Engineer: A proline sits in a loop at our site on methylmalonyl-CoA epimerase from Alphaproteobacteria, and the binder is a nanobody.

The target sequence is MGIDVKEIIKTDKIDHIGIVVPNIEKALEHYKNVFNKIGSKPIISETQNVKISFIKFSNITLELIEPISEKSPISNFLKKNPLGGMHHIGLEVDDLNNTYSDAKNNDLEPLSKPVKGYHGRDLFFLHPKKMMNTLFEILSKN

The starting nanobody is QVQLQESGGGLVQPGGSLRLSCAASGTLSGFASLGWYRQAPGKERELVASIDFAGDTDYAESVEGRFTISRDNVKNTLYLQMNSLKPEDTAMYYCRDRVSDSWGQGTQVTVSS

Here is the predicted structure of the unmutated complex.
């Protein structure tokens, strides 16, 4: 059978894994002790009320996120998971706007139109109900 | 700018049910975290239920098991299904986008015999 099948979303790279933590400084110290990996200096996002830090591995980045107020979009996650946990998987794509249109047209239900993130990369999330209860963040290349 | 408009309030007998709706116009953040709050006369506004962009919910202990929050991302609408209503649930109910700190004007729920 020679049916050409085009993927809905073309991606070859997991850019990062987002991990929600109750205390980012404690998590960074623990990961330094466990892996001998130094995370970036935490930064605060005022718009999302979170602290963010990154631990770089050769092939993937861990994005540590601590909600610092009830206004944070991830505060409910931490309330339900007080010790923290894996929150989302970031996937890099070449053409974010075209990918958004393809996802929308194929019923993957993007949670918003593309928005610009902290690093200037455009991104959107896919509804978890369309992805086996897994939250995927789709983002542009650097 | 997001604008929020509540509806579905009214007068209901104890034990009854109501379904509140909150329509969002304008652009919600891709990280929107939406909540229902209520304020009874002489009391402070309190969180009743919230749901974030990923579907994680939180409920006040006083309503857990009786109220259900949900959202429809296609319609940009937040819902609160209120079952087994009690006189203590009488209040003005407000919809809020917690990320932008935007509020609706409220809808009255009155539970009386």
């Amino acid at each position: 059978m020679g049916i050409d099948v085009k993927e809905i979303i073309k991606t070859d790279k997991i850019d990062h894994i987002g991990i929600v933590v109750p205390n980012i400084e404690k998590a960074l110290e623990h990961y330094k002790n466990v892996f001998n990996k130094i995370g970036s200096k935490p930064i605060i996002s005022e718009t999302q009320n979170v602290k963010i830090s990154f631990i770089k591995f050769s092939n993937i980045t861990l994005e540590l996120i601590e909600p610092i107020s009830e206004k944070s979009p991830i505060s409910n996650f931490l309330k339900k998971n007080p010790l923290g946990g894996m929150h989302h998987i970031g996937l890099e794509v070449d053409d974010l706007n075209n990918t958004y249109s393809d996802a929308k047209n194929n019923d993957l239900e993007p949670l918003s139109k593309p928005v610009k993130g902290y690093h200037g990369r455009d991104l959107f999330f896919l509804h978890p109900k369309k992805m086996m209860n897994t939250l995927f963040e789709i983002l542009s290349k650097n | 700018q997001v604008q929020l408009q509540e509806s579905g309030g009214g007068l209901v007998q104890p034990g009854g049910s109501l379904r509140l709706s909150c329509a969002a116009s304008g652009t919600l953040s891709g990280f929107a975290s939406l909540g229902w709050y209520r304020q009874a006369p002489g009391k402070e506004r309190e969180l009743v239920a919230s749901i974030d962009f990923a579907g994680d919910t939180d409920y006040a202990e006083s309503v857990e098991g009786r109220f259900t929050i949900s959202r429809d991302n296609v319609k940009n609408t937040l819902y609160l299904q209120m079952n087994s209503l009690k006189p203590e649930d009488t209040a003005m109910y407000y919809c809020r986008d917690r990320v932008s700190d935007s509020w609706g004007q409220g809808t009255q729920v009155t539970v009386s015999s």

Analyst: That proline is the target's P73, numbering each chain sequentially rather than by an antibody scheme. The binder's F31, F53 and V99 start out against it, with the target's charged E70, K71 and K79 nearby. Every structure and outcome here is computed, not measured. Each round compares one mutation with the parent, the best design so far.

Engineer: How does F53N, in CDR2, stack up against the parent?

Analyst: Behind it in predicted binding. The binder's F53 lies against the target's P73, I74, H87, F125 and L135, a largely nonpolar patch. The asparagine variant has no reliable pose, so I can only infer that losing the ring costs useful packing.

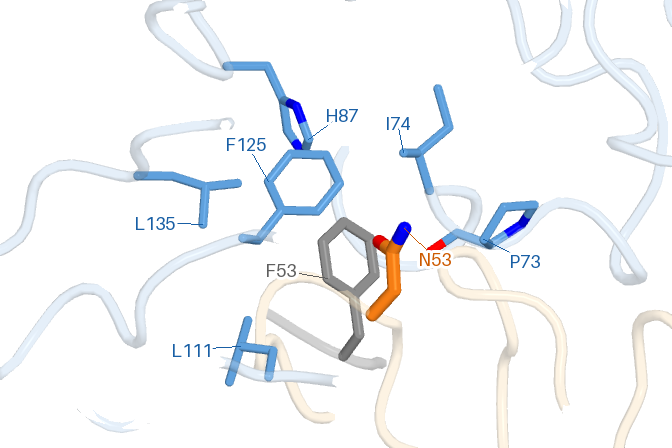
F53N is shown with the target's P73, I74, H87, F125 and L135, with the old side chain gray, the new one orange and target residues blue. In every panel, a dashed line is a polar contact in that particular model; the text follows the consensus of the predictions, so the two can differ.

Engineer: Does G30A, in CDR1, undermine what the parent does well?

Analyst: No, it builds on it, with a large predicted gain. Glycine only grazes the target's S112, while alanine packs against its V115. The methyl may add nonpolar contact and steady the loop, although the binder's F53 loses the target's H87 and its V99 leaves P73. G30A joins the parent.

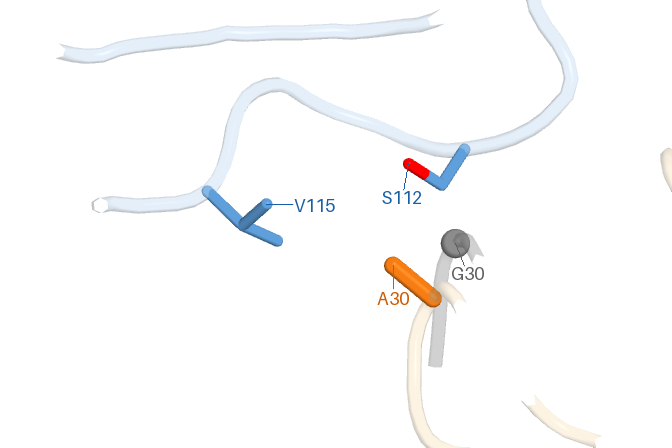
G30A is shown with the target's S112 and V115.

Engineer: Say we put D101Y into CDR3. Gain, loss or no real change?

Analyst: A large predicted loss. The binder's D101 forms a salt bridge with the target's K71, which neutral tyrosine cannot replace. That may be the cause, but the variant's placement is too uncertain to read contacts from.

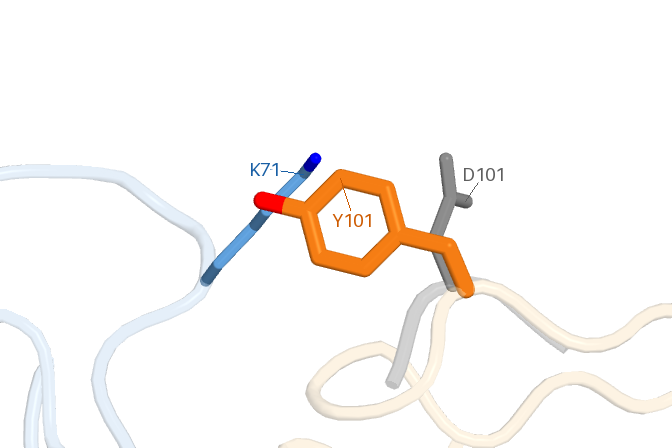
D101Y, laid onto the earlier design's pose, is shown with the target's K71.

Engineer: Tell me whether G55L, in CDR2, affects binding.

Analyst: It seems to: predicted binding improves. Glycine has no lasting contact, whereas leucine reaches the target's H127, probably burying more surface. The binder's framework N73 also gains a hydrogen bond to the target's L111 backbone, while its F53 gives up L135. G55L is carried forward.

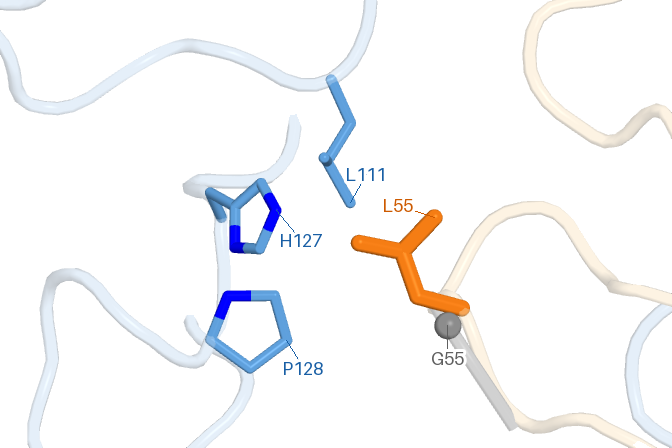
G55L is shown with the target's L111, H127 and P128.

Engineer: How does D58G, also in CDR2, compare?

Analyst: Far behind the parent in the predictions. The binder's D58 rests against the target's helical K79 and forms a salt bridge with it. Glycine merely brushes the target's N76. Losing both charge pairing and packing is the likely cost.

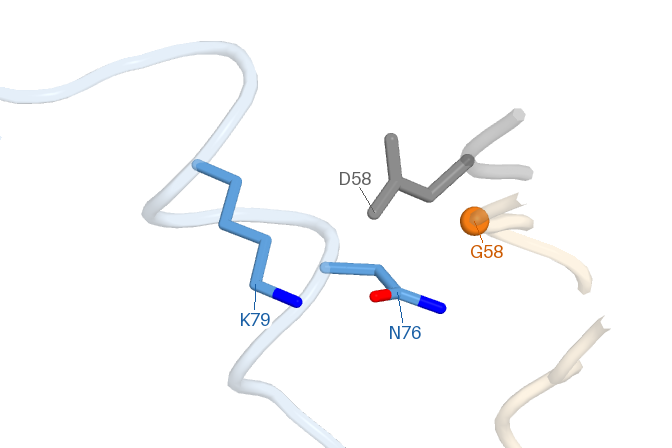
D58G is shown with the target's N76 and K79.

Engineer: Does F31Y, in CDR1, undercut the parent?

Analyst: Yes, it is predicted to bind less well. Phenylalanine contacts the target's Q48, P73, V115 and F125, and tyrosine keeps only Q48 and P73. The extra hydroxyl may fit poorly beside those nonpolar strand residues.

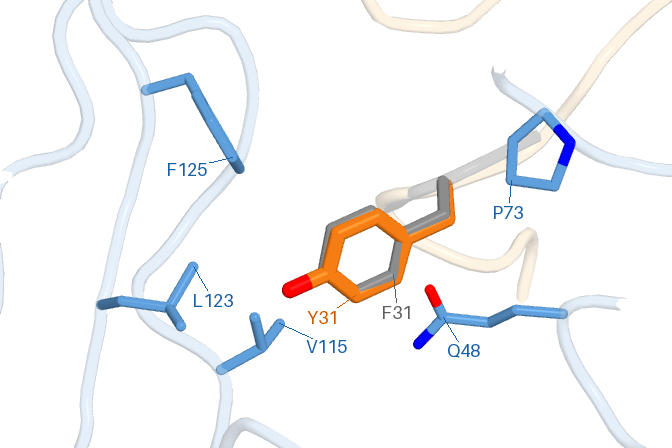
F31Y is shown with the target's Q48, P73, V115 and F125.

Engineer: Suppose we make F53V. Gain, loss or neither?

Analyst: A large computed loss. Valine still meets the target's P73 and F125 and adds a backbone hydrogen bond with P73. The binder's A30 and D52 gain contacts too, but its F31 loses the target's V115 and its N73 loses the bond to L111. As with asparagine, I suspect a smaller side chain cannot stand in for the ring.

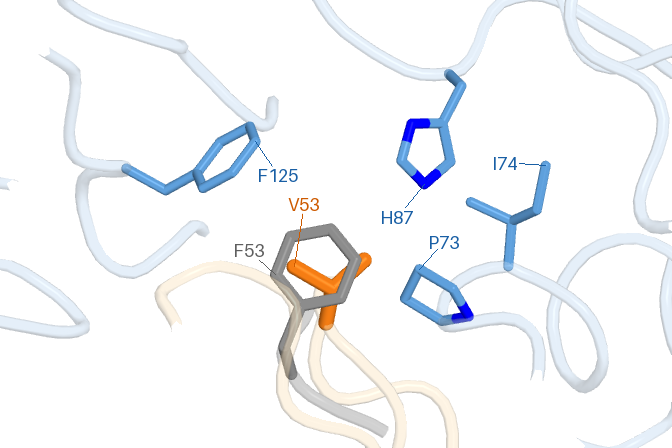
F53V is shown with the target's P73, I74, H87 and F125.

Engineer: Does R98E, in CDR3, have any effect?

Analyst: It appears to: modelled binding weakens. The binder's R98 forms a salt bridge with the target's E70 and hydrogen bonds to its backbone. Glutamate loses both, only skims the target's K71, and may be repelled by E70. The binder's D56 picks up the target's F77, but its F31 loses F125.

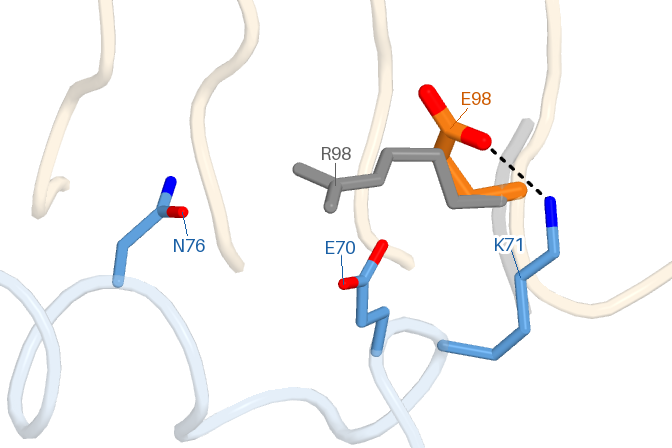
R98E is shown with the target's E70, K71 and N76.

Engineer: Where does S33N, in CDR1, stand against the parent?

Analyst: Roughly level in predicted binding, so the parent stays. Serine has no consistent partner, while asparagine hydrogen bonds to the backbone of the target's E70 and S72. Those bonds may only repay the cost of shedding water.

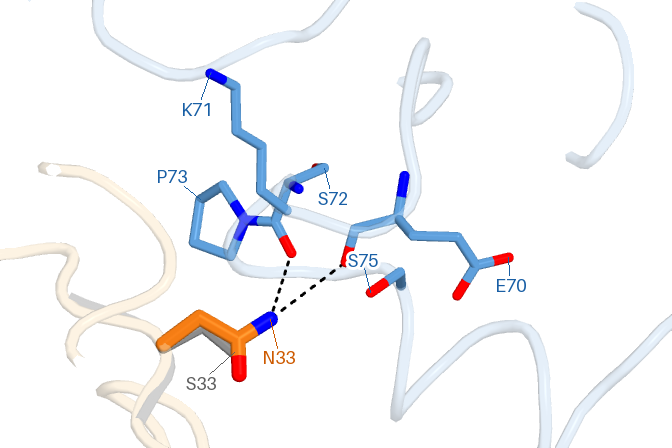
S33N is shown with the target's E70, K71 and S72.

Engineer: Does R96L, in CDR3, undermine the parent?

Analyst: No, it is predicted to keep pace, and the parent is unchanged. Arginine's salt bridge to the target's E70 disappears, and leucine finds no stable contact. Perhaps the bridge is dispensable because the binder's R98 also pairs with E70.

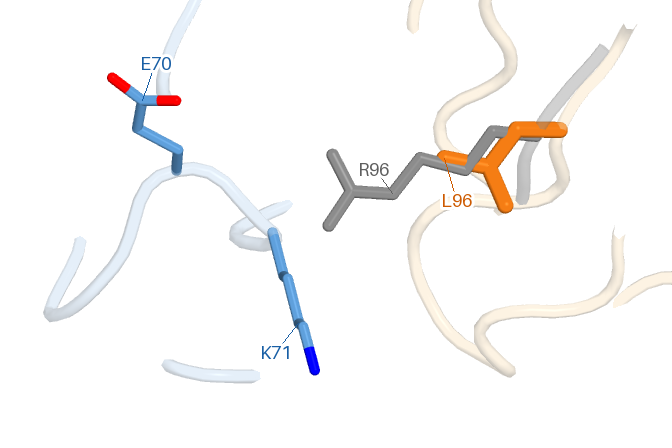
R96L is shown with the target's E70 and K71.

Engineer: Say we try V99Y in CDR3. Gain, loss or no real change?

Analyst: No real change is predicted, so valine stays. It lightly touches the target's T47, N49 and K71, while tyrosine packs against T47 and hydrogen bonds to its backbone. These may be peripheral contacts that contribute little.

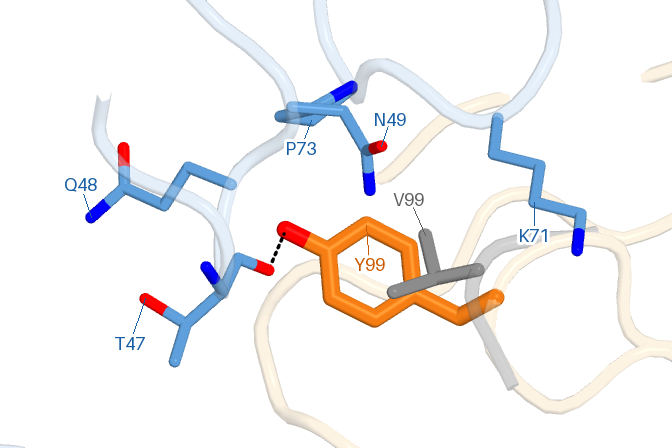
V99Y is shown with the target's T47, N49 and K71.

Engineer: Tell me whether S33V affects binding.

Analyst: It seems to: computed binding improves. Where serine has no steady contact, valine just reaches the target's K71, S72 and P73. The binder's D56 also gains packing on the target's F77, and its R98 on E70. Valine's own contacts hardly explain the gain, so it may help seat its neighbours in a way asparagine does not. S33V joins the parent.

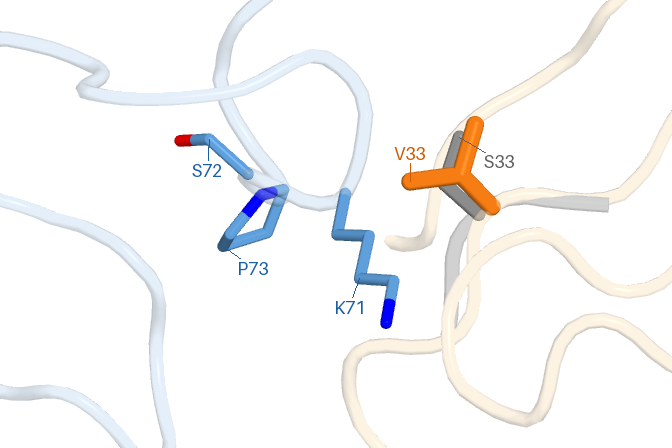
S33V is shown with the target's K71, S72 and P73.

Engineer: How does F31W stack up?

Analyst: Behind the parent in predicted binding. Phenylalanine now packs against the target's P73 and V115. Tryptophan covers the target's Q48, P73, L123 and F125 but misses V115, and the binder's N73 loses its packing on L111. Tyrosine also lost V115, which suggests that fit matters more here than ring size.

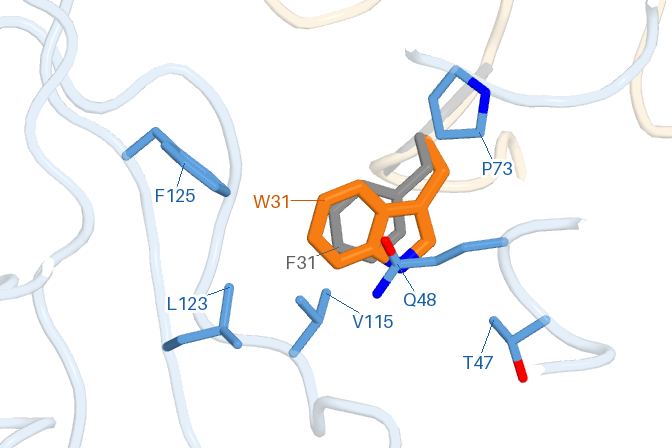
F31W is shown with the target's Q48, P73, V115, L123 and F125.

Engineer: Does V99R compromise what the parent does well?

Analyst: No, it holds level in the predictions and is not adopted. Valine grazes the target's K71, while arginine lies against it and hydrogen bonds to the T47 and K71 backbones. The binder's V33 gains the target's P73, and its S50 and D52 gain bonds to N76. As with tyrosine, the extra contacts bring no evident advantage.

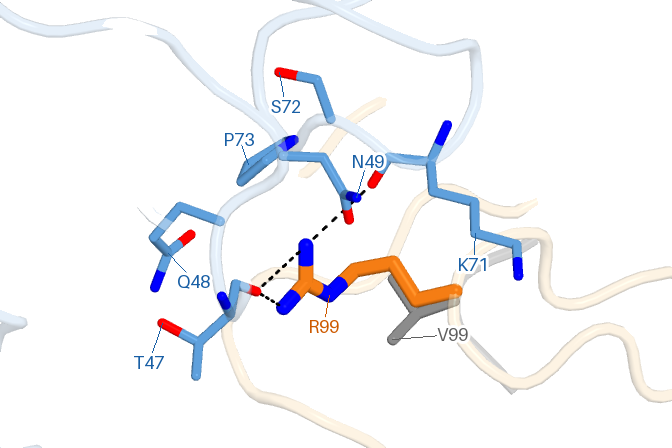
V99R is shown with the target's T47 and K71.

Engineer: Suppose we introduce R96N. Gain, loss or neither?

Analyst: Neither, by prediction, so arginine stays. Asparagine drops the salt bridge to the target's E70 and makes no lasting contact. That matches leucine and again suggests this bridge adds little.

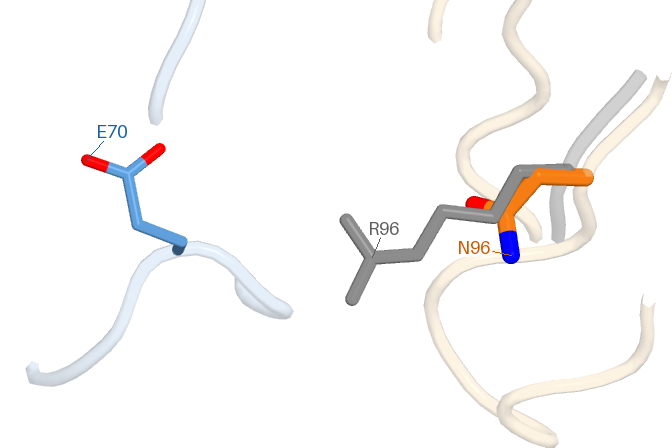
R96N is shown with the target's E70.

Engineer: Which design comes out best overall?

Analyst: G30A/S33V/G55L, predicted to bind far better than the start, with moderate confidence in its interface.

Its sequence is QVQLQESGGGLVQPGGSLRLSCAASGTLSAFAVLGWYRQAPGKERELVASIDFALDTDYAESVEGRFTISRDNVKNTLYLQMNSLKPEDTAMYYCRDRVSDSWGQGTQVTVSS

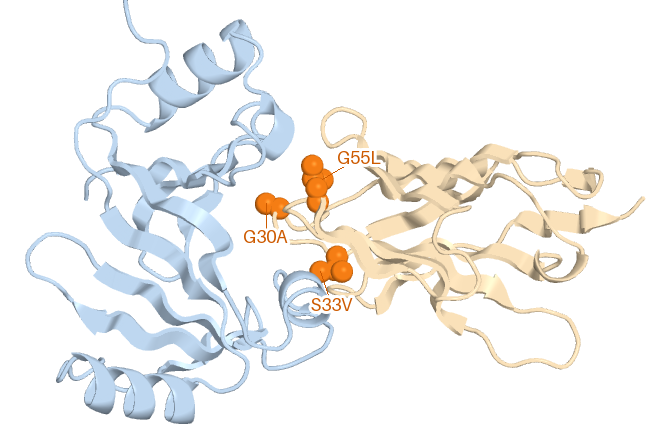
The whole final complex is shown with the target pale blue, the binder pale orange and the side chains that differ from the start as orange spheres.

Engineer: What does this target want from a binder?

Analyst: The predictions favor phenylalanine at binder positions 31 and 53, one against the target's P73 and V115, the other against its P73, H87 and F125. Around them they favor nonpolar side chains: alanine at 30 by the target's V115, valine at 33 near its proline loop, and leucine at 55 on its H127.

They also favor keeping the binder's D58 for the target's K79 and its R98 for E70. The binder's D101 appears worth keeping too, although its bridge to the target's K71 is not evident in the final model. Binder positions 96 and 99 tolerate the replacements tried.

The changes to avoid, on these predictions, are shrinking the binder's F53, enlarging its F31, stripping the acids from 58 or 101, and reversing the charge at 98.